# Editing an antibody Fv against a viral KTSC domain-containing protein

Target, a viral KTSC domain-containing protein: MNKQEILNEFRKKQYFAFSFQKADGSVRYALGTNDNEYISKYWNPSKEGGYEEPEDVVRYFDVDANAWRSFRVDRFISMEPY

Starting Fv: VH: QVQLQQSGADLVRPGASVKLSCTASGFDITTANMHWVKQRPEQGLEWIGRIIVLINLVKYAPKFQDKATLTADTSSNTAYLQLSSLTSEDTAVYYCGRNIEQSSWGQGTTLTVSS VL: DIVMTQSQKLMSTSVGDRVSITCKASQIVDDDLAWYQQKPGQSPKPLIYLATKRHTGVPDRFTGSGSGTDFTLTINNVQSDDLADYFCLQNYDTALTFGAGTKLELK

Predicted complex (target, then binder):
Amino acid sequence: MNKQEILNEFRKKQYFAFSFQKADGSVRYALGTNDNEYISKYWNPSKEGGYEEPEDVVRYFDVDANAWRSFRVDRFISMEPY
Amino acid sequence: QVQLQQSGADLVRPGASVKLSCTASGFDITTANMHWVKQRPEQGLEWIGRIIVLINLVKYAPKFQDKATLTADTSSNTAYLQLSSLTSEDTAVYYCGRNIEQSSWGQGTTLTVSS
Amino acid sequence: DIVMTQSQKLMSTSVGDRVSITCKASQIVDDDLAWYQQKPGQSPKPLIYLATKRHTGVPDRFTGSGSGTDFTLTINNVQSDDLADYFCLQNYDTALTFGAGTKLELK
């Protein structure tokens, strides 16, 4: 899937599950959210700072990490049921 | 004032089931991930699982998948941990916590499994 | 699972000292590392989140450092009230894992 297709899938639900391959080759099964009320309880600018996101990267709020996470578009595996 | 009040100490026989409670005050549990953790004497902490209360989504640690059941009752603002087929290995202190890195945990419930 | 290793099981110190407690992850956990304090007979109390950030009410003599796999909790000017067990936790993966703990005792 390309970046826009992934983002469209993420926007279908307030909570969304998916999988991607981490840099060390392992698979992360992630749960993300678009719920702004939830995100505002945990959002931390210093965690977000320190890098500029390339076009081939997707950023999401991870509810198990309670932080913004990113993954490379070319490492996306699939949407997952939850 | 945010608080998590856990049920009192319990003494149960092997083979029984028990349901431990964790009642929140000062916040609505539908805004939280409720976690459960086991601690045995002289041992570290073991994560049992968490429930995302709003969507009733539960994740268990593999070793607890056939032992534990996490539920919540939003009308009483209470999370529950049910443990089945109890053995002496289940003798421990059990803690609940919301969003585990952001707040203090409940006071703990001591469970003793003894014949 | 990501294994969290605290190589120091017991540390003896004196009031006013500086101590460093280490925690090593078996896989990269970025900054998703927390530190807890647990005093005898009490529930764990959060100290540090996101590897370096103090929880509300935690004195500034408690400092978290590190990222990736190697993390340190430093306690400056140790007080008698700091007698406790100290645990690290990673929340990078869904299955949370804890270090075995480091007991800090006073001489």

The site spanned a helical patch (Tyr38, Lys41, Tyr42), strand residues including Tyr15, Lys22, Arg28 and Arg69, and loop residues including Val63 to Ala65. Binder residues are marked HC (heavy chain) or LC (light chain) and numbered sequentially along each chain; unmarked residues are the target's.

All structures and outcomes were computed, and none was tested experimentally. Each trial was compared with the parent, the best design up to that point.

## 1. HC Asn99 and LC Lys53

With serine in place of HC Asn99 and aspartate in place of LC Lys53, the binder was predicted to bind less tightly. HC Asn99, in CDR-H3, had hydrogen-bonded to and leaned on Tyr42; LC Lys53 had no steady contact. The variant gave no reliable pose, leaving shortened reach and reversed charge as possible causes.

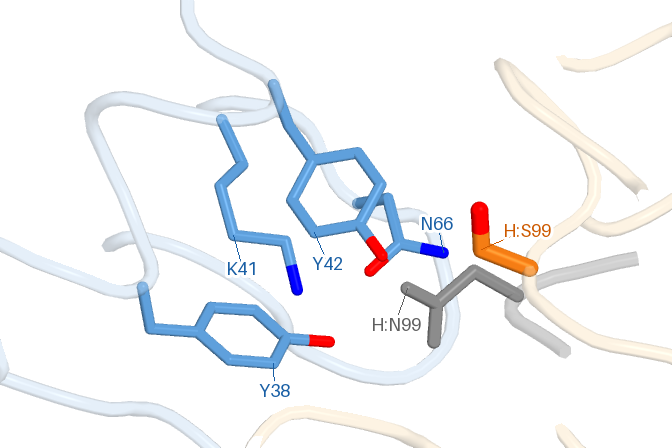
HC Ser99 overlaid on the parent's pose near Tyr42, with the old side chain gray, the new orange and target residues blue. In every panel, a dashed line is a polar contact in that particular model; the text counts only contacts that most of the models share.

## 2. HC Ile55

With threonine in place of HC Ile55, the modelled complex seemed more loosely bound. The CDR-H2 isoleucine had rested against Tyr15 and Tyr82. The variant could not be placed confidently, but a smaller, polar side chain probably suited those rings poorly.

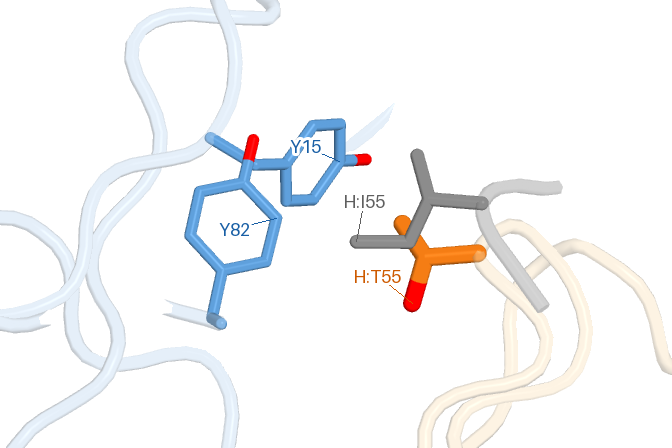
HC Thr55 with Tyr15 and Tyr82.

## 3. HC Arg50 and HC Leu57

Lysine in place of HC Arg50, with aspartate in place of HC Leu57, was predicted to hurt binding. The arginine had formed a salt bridge with Asp64, and the leucine had touched Tyr82. No dependable pose emerged; lysine's shorter reach or a charge at a hydrophobic contact could have been responsible.

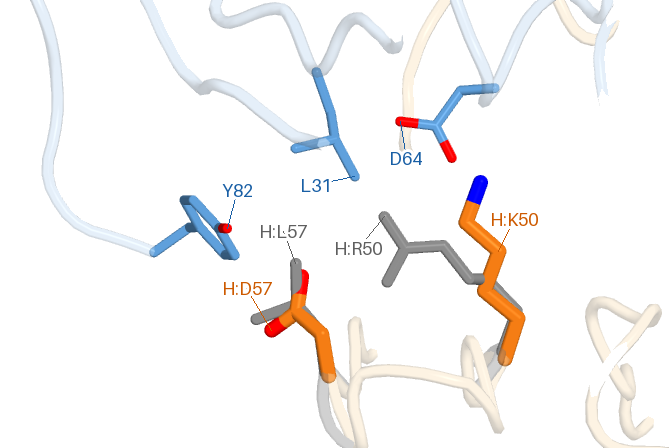
HC Lys50 and HC Asp57 overlaid on the parent's pose near Asp64 and Tyr82.

## 4. LC Lys53

Arginine in place of LC Lys53 left predicted potency about the same. Neither side chain at this CDR-L2 position engaged the target steadily, and the parent stayed.

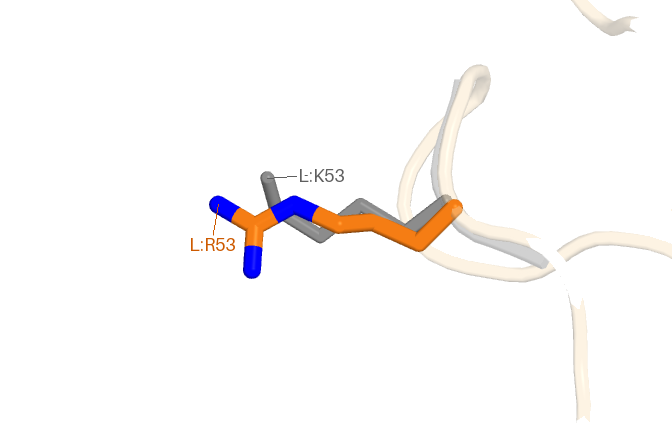
LC Arg53, with the parent overlaid on the new pose.

## 5. HC Leu54 and HC Ile55

With glutamine in place of HC Leu54 and leucine in place of HC Ile55, the design was predicted to be a superior binder. HC Leu54 had only grazed Tyr15 and Asp35, whereas glutamine lay against Tyr38 and hydrogen-bonded to Lys41. HC Leu55 kept Tyr15 but not Tyr82, and HC Asn33 gained a hydrogen bond to Asn66. The amide plausibly suited the polar helix surface, though neither edit was isolated. Both were carried forward.

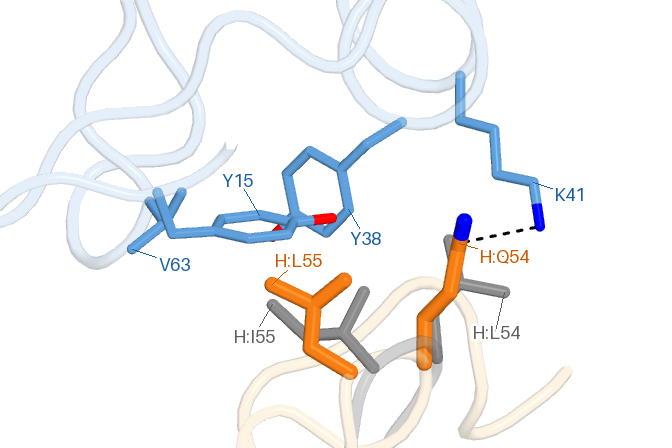
HC Gln54 and HC Leu55 near Tyr15, Tyr38 and Lys41, with the parent overlaid on the new pose.

## 6. HC Ile100 and LC Asp32

With proline in place of HC Ile100 and leucine in place of LC Asp32, the binder appeared in the model to bind less tightly. HC position 100 made no steady contact either way. LC Leu32 traded a salt bridge with Arg69 for packing against Ala65 and Arg69. LC Asp30 took over the bridge, but HC Gln54 lost Tyr38 and Lys41, and HC Asn33 lost Asn66, suggesting a wider disturbance.

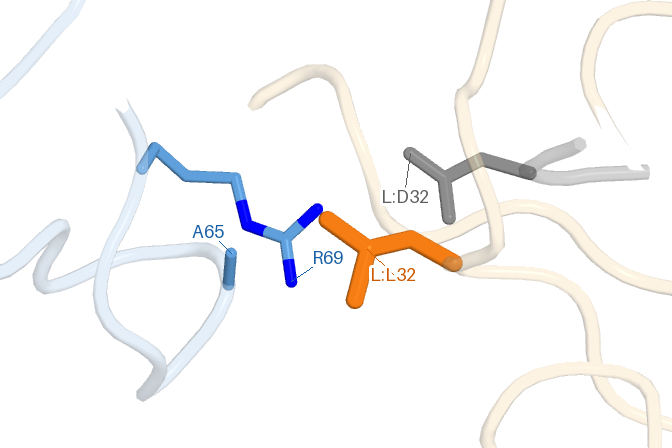
LC Leu32 with Ala65 and Arg69.

## 7. HC Ile100

With arginine in place of HC Ile100, the predicted complex was far more tightly bound. Where isoleucine had made no lasting contact, arginine reached Ala65, packing against it and hydrogen-bonding to its backbone. LC Tyr92 also gained a backbone hydrogen bond to Arg69. Length and a hydrogen-bonding tip apparently outweighed the like charge of nearby Arg69. This became the parent.

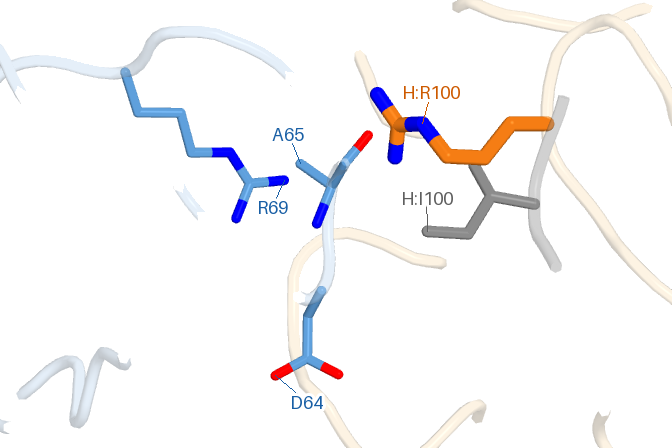
HC Arg100 with Asp64, Ala65 and Arg69.

## 8. LC Lys53

Asparagine in place of LC Lys53 looked binding-neutral in the prediction. Neither residue held a target contact, so the positive charge seemed dispensable. The edit was not kept.

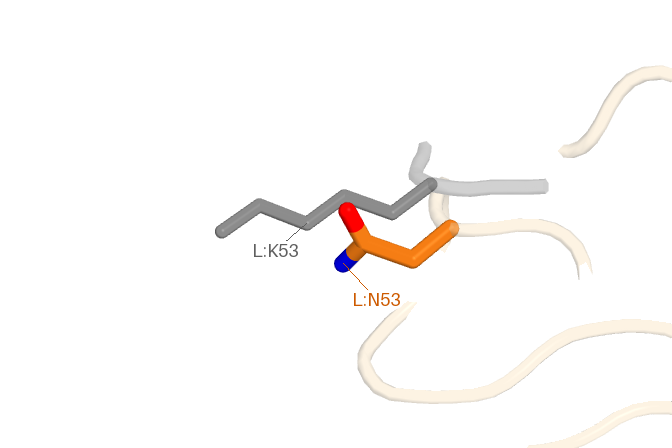
Close-up of LC Asn53.

## 9. HC Ile29 and HC Arg100

Leucine in place of HC Ile29, with threonine in place of HC Arg100, lowered predicted potency. HC position 29 had no steady contact in either form. Threonine lost the hold on Ala65, probably for lack of reach, and HC Gln54 stopped packing against Lys41. A new hydrogen bond from HC Asn99 to the Asp64 backbone apparently did not compensate.

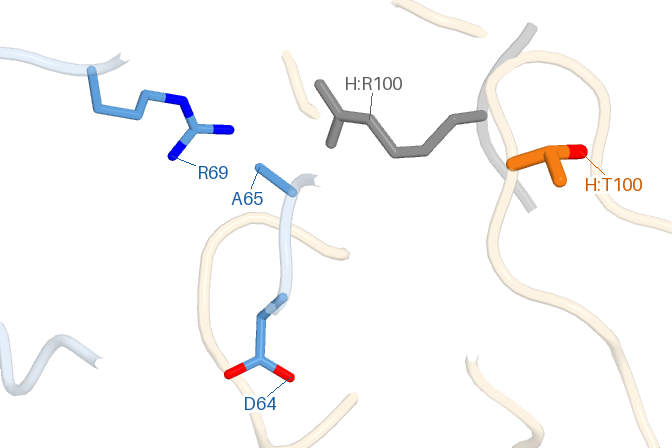
HC Thr100 with Asp64, Ala65 and Arg69.

## 10. HC Asn99, HC Gln102 and LC Thr52

With threonine in place of HC Asn99, asparagine in place of HC Gln102 and serine in place of LC Thr52, the computed result was a better binder. None of these positions steadily touched the target before or after; HC Asn99 had already left Tyr42. HC Arg100 gained a hydrogen bond to the Asp64 backbone while HC Asn33 lost one. An indirect adjustment of CDR-H3 was possible, but the contacts did not settle the cause. All three edits were kept.

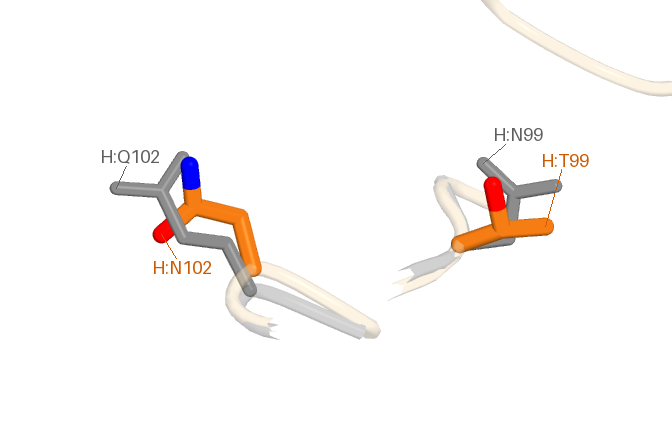
Close-up of HC Thr99 and HC Asn102.

## 11. LC Ile28, LC Asp32 and LC Asp93

With valine in place of LC Ile28 and leucine in place of both LC Asp32 and LC Asp93, the binder was expected to bind far less tightly. LC Ile28 had nestled against Ala23 and Asp24, with backbone hydrogen bonds to Lys22 and Asp24. LC Asp32 had paired with Arg69, and LC Asp93 with Arg28. The pose was uncertain, but removing both acids from this basic surface was a likely cost.

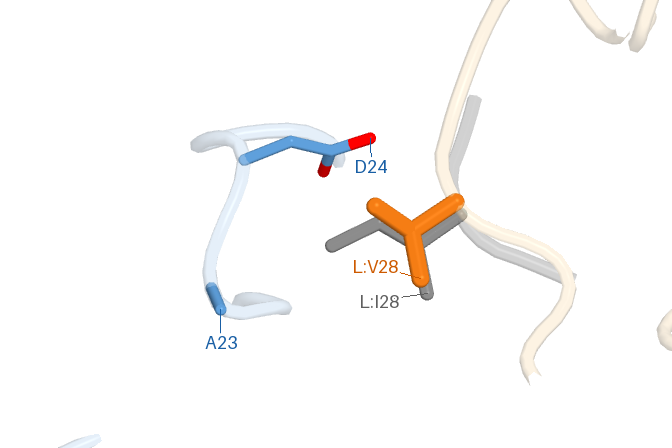
LC Val28 overlaid on the parent's pose near Ala23 and Asp24.

## 12. HC Leu55 and LC Asp93

With tryptophan in place of HC Leu55 and isoleucine in place of LC Asp93, the modelled complex seemed much more loosely bound. HC Leu55 had sat against Tyr15 and Tyr38, where tryptophan may have been too bulky, and isoleucine could not replace the salt bridge to Arg28. No trustworthy pose was available to check either explanation.

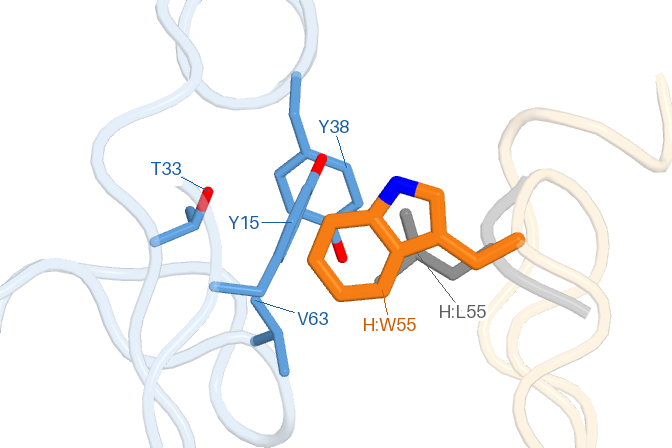
HC Trp55 overlaid on the parent's pose near Tyr15 and Tyr38.

## 13. HC Val58, LC Lys53 and LC Tyr92

Proline in place of HC Val58, asparagine in place of LC Lys53 and aspartate in place of LC Tyr92 were together predicted to be binding-neutral. The first two positions made no steady contact. In CDR-L3, aspartate exchanged tyrosine's packing against Lys22, Arg28 and Arg69 for salt bridges and kept the backbone hydrogen bonds, while LC Asp93 lost Arg28. Gains and losses seemed to cancel, and the parent stayed.

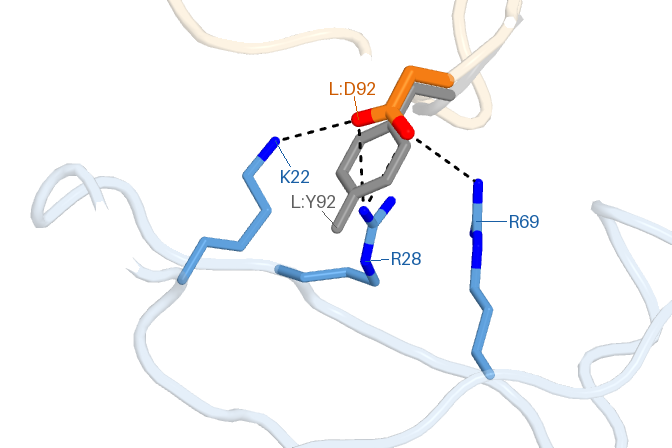
LC Asp92 with Lys22, Arg28 and Arg69.

## 14. HC Arg100 and LC Tyr92

Leucine in place of HC Arg100, with aspartate in place of LC Tyr92, rendered the binder far less potent in the prediction. Leucine still touched Ala65 but could not hydrogen-bond to the Asp64 backbone. LC Asp92 formed the same salt bridges but lost the backbone bond to Arg28; LC Asp93 also let go of Arg28, and HC Gln54 lost its Lys41 packing. Since trial 13 had tolerated LC Asp92, removing the arginine was the likelier cause.

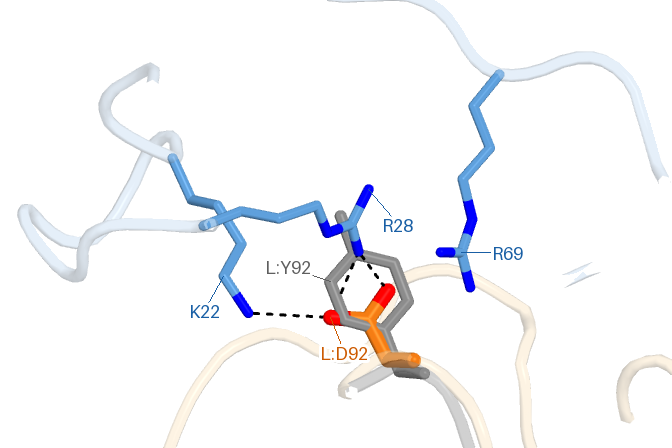
LC Asp92 beside Lys22, Arg28 and Arg69.

## 15. HC Ala32, HC Asn33 and HC Gln54

With serine in place of HC Ala32, aspartate in place of HC Asn33 and glutamate in place of HC Gln54, the design was predicted to be a far inferior binder. HC Ala32 had only brushed Tyr42. HC Asn33, in CDR-H1, had hydrogen-bonded to Asn66 and the Val63 backbone, and HC Gln54 to Lys41. No convincing pose resulted. Turning amides into acids removed hydrogen-bond donors and may have brought repulsion from Asp64.

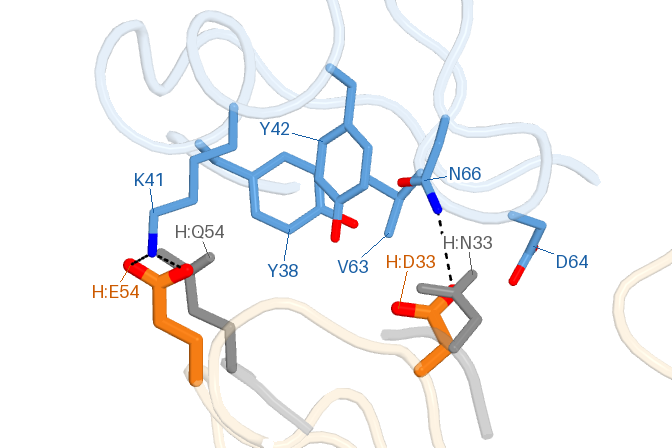
HC Asp33 and HC Glu54 with Lys41, Val63, Asp64 and Asn66.

## 16. HC Asn33 and LC Tyr92

With histidine in place of HC Asn33 and phenylalanine in place of LC Tyr92, the modelled binder bound much less tightly. Histidine hydrogen-bonded to Tyr38 and pressed against Val63 and Asp64, but gave up both of asparagine's bonds, while HC Ile52 lost Val63. Phenylalanine kept Lys22 and Arg28 but lost Arg69. Either the bulkier histidine or the missing hydroxyl could have mattered.

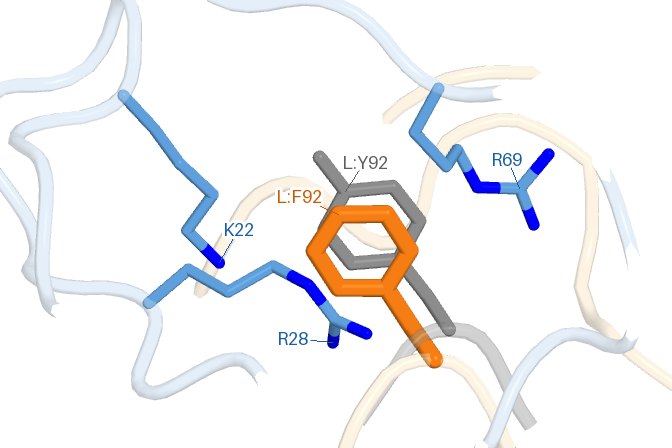
LC Phe92 with Lys22, Arg28 and Arg69.

## 17. HC Leu57 and LC Asp93

With valine in place of HC Leu57 and asparagine in place of LC Asp93, the computed complex was far more loosely bound. The shorter valine scarcely reached Leu31, against which leucine had packed. Neutral asparagine lost the Arg28 salt bridge and only skimmed Lys22 and Arg28. Both losses plausibly contributed.

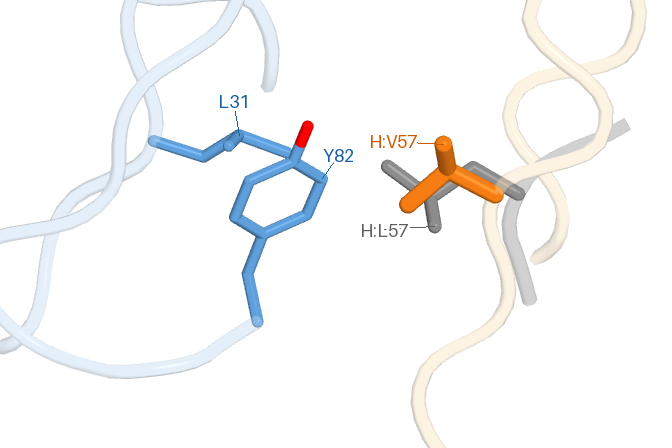
HC Val57 with Leu31 and Tyr82.

## 18. HC Ile52 and LC Ile28

Tyrosine in place of both HC Ile52 and LC Ile28 was predicted to hurt binding severely. HC Ile52 had fitted against Val63, and LC Ile28 against Ala23 and Asp24. The variant's placement was unreliable, but large rings may have crowded either spot.

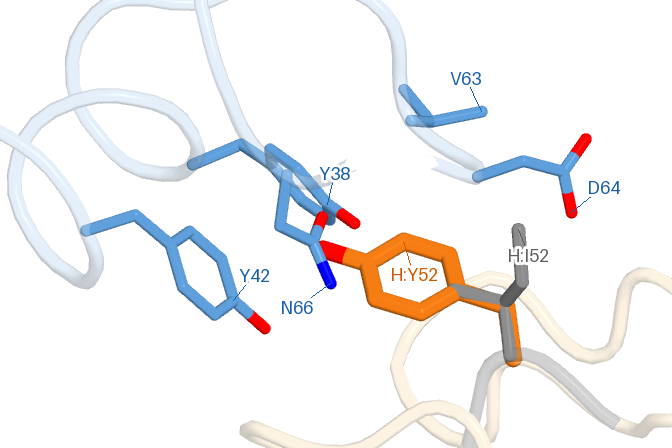
HC Tyr52 overlaid on the parent's pose near Tyr38, Val63 and Asp64.

## The resulting design

The best design came from trial 10, with a confidently modelled interface and far better predicted binding than the start. It carried HC Gln54, HC Leu55, HC Thr99, HC Arg100, HC Asn102 and LC Ser52.

Final Fv: VH: QVQLQQSGADLVRPGASVKLSCTASGFDITTANMHWVKQRPEQGLEWIGRIIVQLNLVKYAPKFQDKATLTADTSSNTAYLQLSSLTSEDTAVYYCGRTRENSSWGQGTTLTVSS VL: DIVMTQSQKLMSTSVGDRVSITCKASQIVDDDLAWYQQKPGQSPKPLIYLASKRHTGVPDRFTGSGSGTDFTLTINNVQSDDLADYFCLQNYDTALTFGAGTKLELK

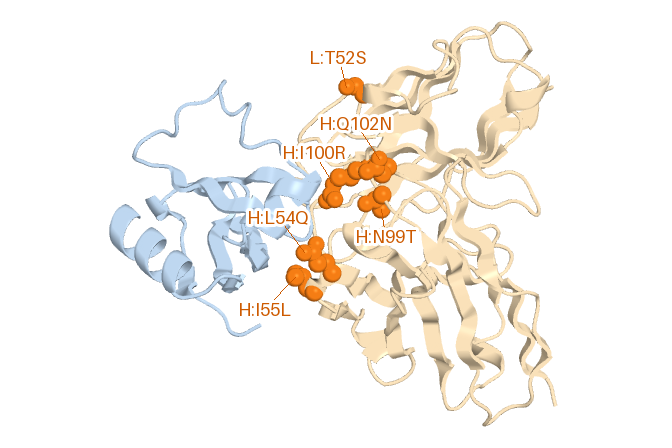
The final complex, with the target pale blue, the binder pale orange and changed side chains as orange spheres.

## What the predictions favored

Around the Val63 to Ala65 loop, the predictions favored polar partners: HC Arg100 and HC Asn33 for the backbone, and HC Arg50 and LC Thr94 for Asp64. HC Arg100 gave the clearest single-edit gain. Neutral HC Gln54 suited Tyr38 and Lys41.

Medium-sized aliphatic side chains were favored at HC Leu55 (Tyr15 and Tyr38), HC Ile52 (Val63), HC Leu57 (Leu31) and LC Ile28 (Ala23 and Asp24). The basic patch of Lys22, Arg28 and Arg69 was best met by LC Asp32 and LC Asp93, with tyrosine or possibly aspartate at LC position 92.

The changes to avoid were shrinking or enlarging those aliphatic residues, neutralizing the LC acids, turning the HC amides into acids and giving up HC Arg100. Most of that evidence came from combined edits, so individual blame remained uncertain.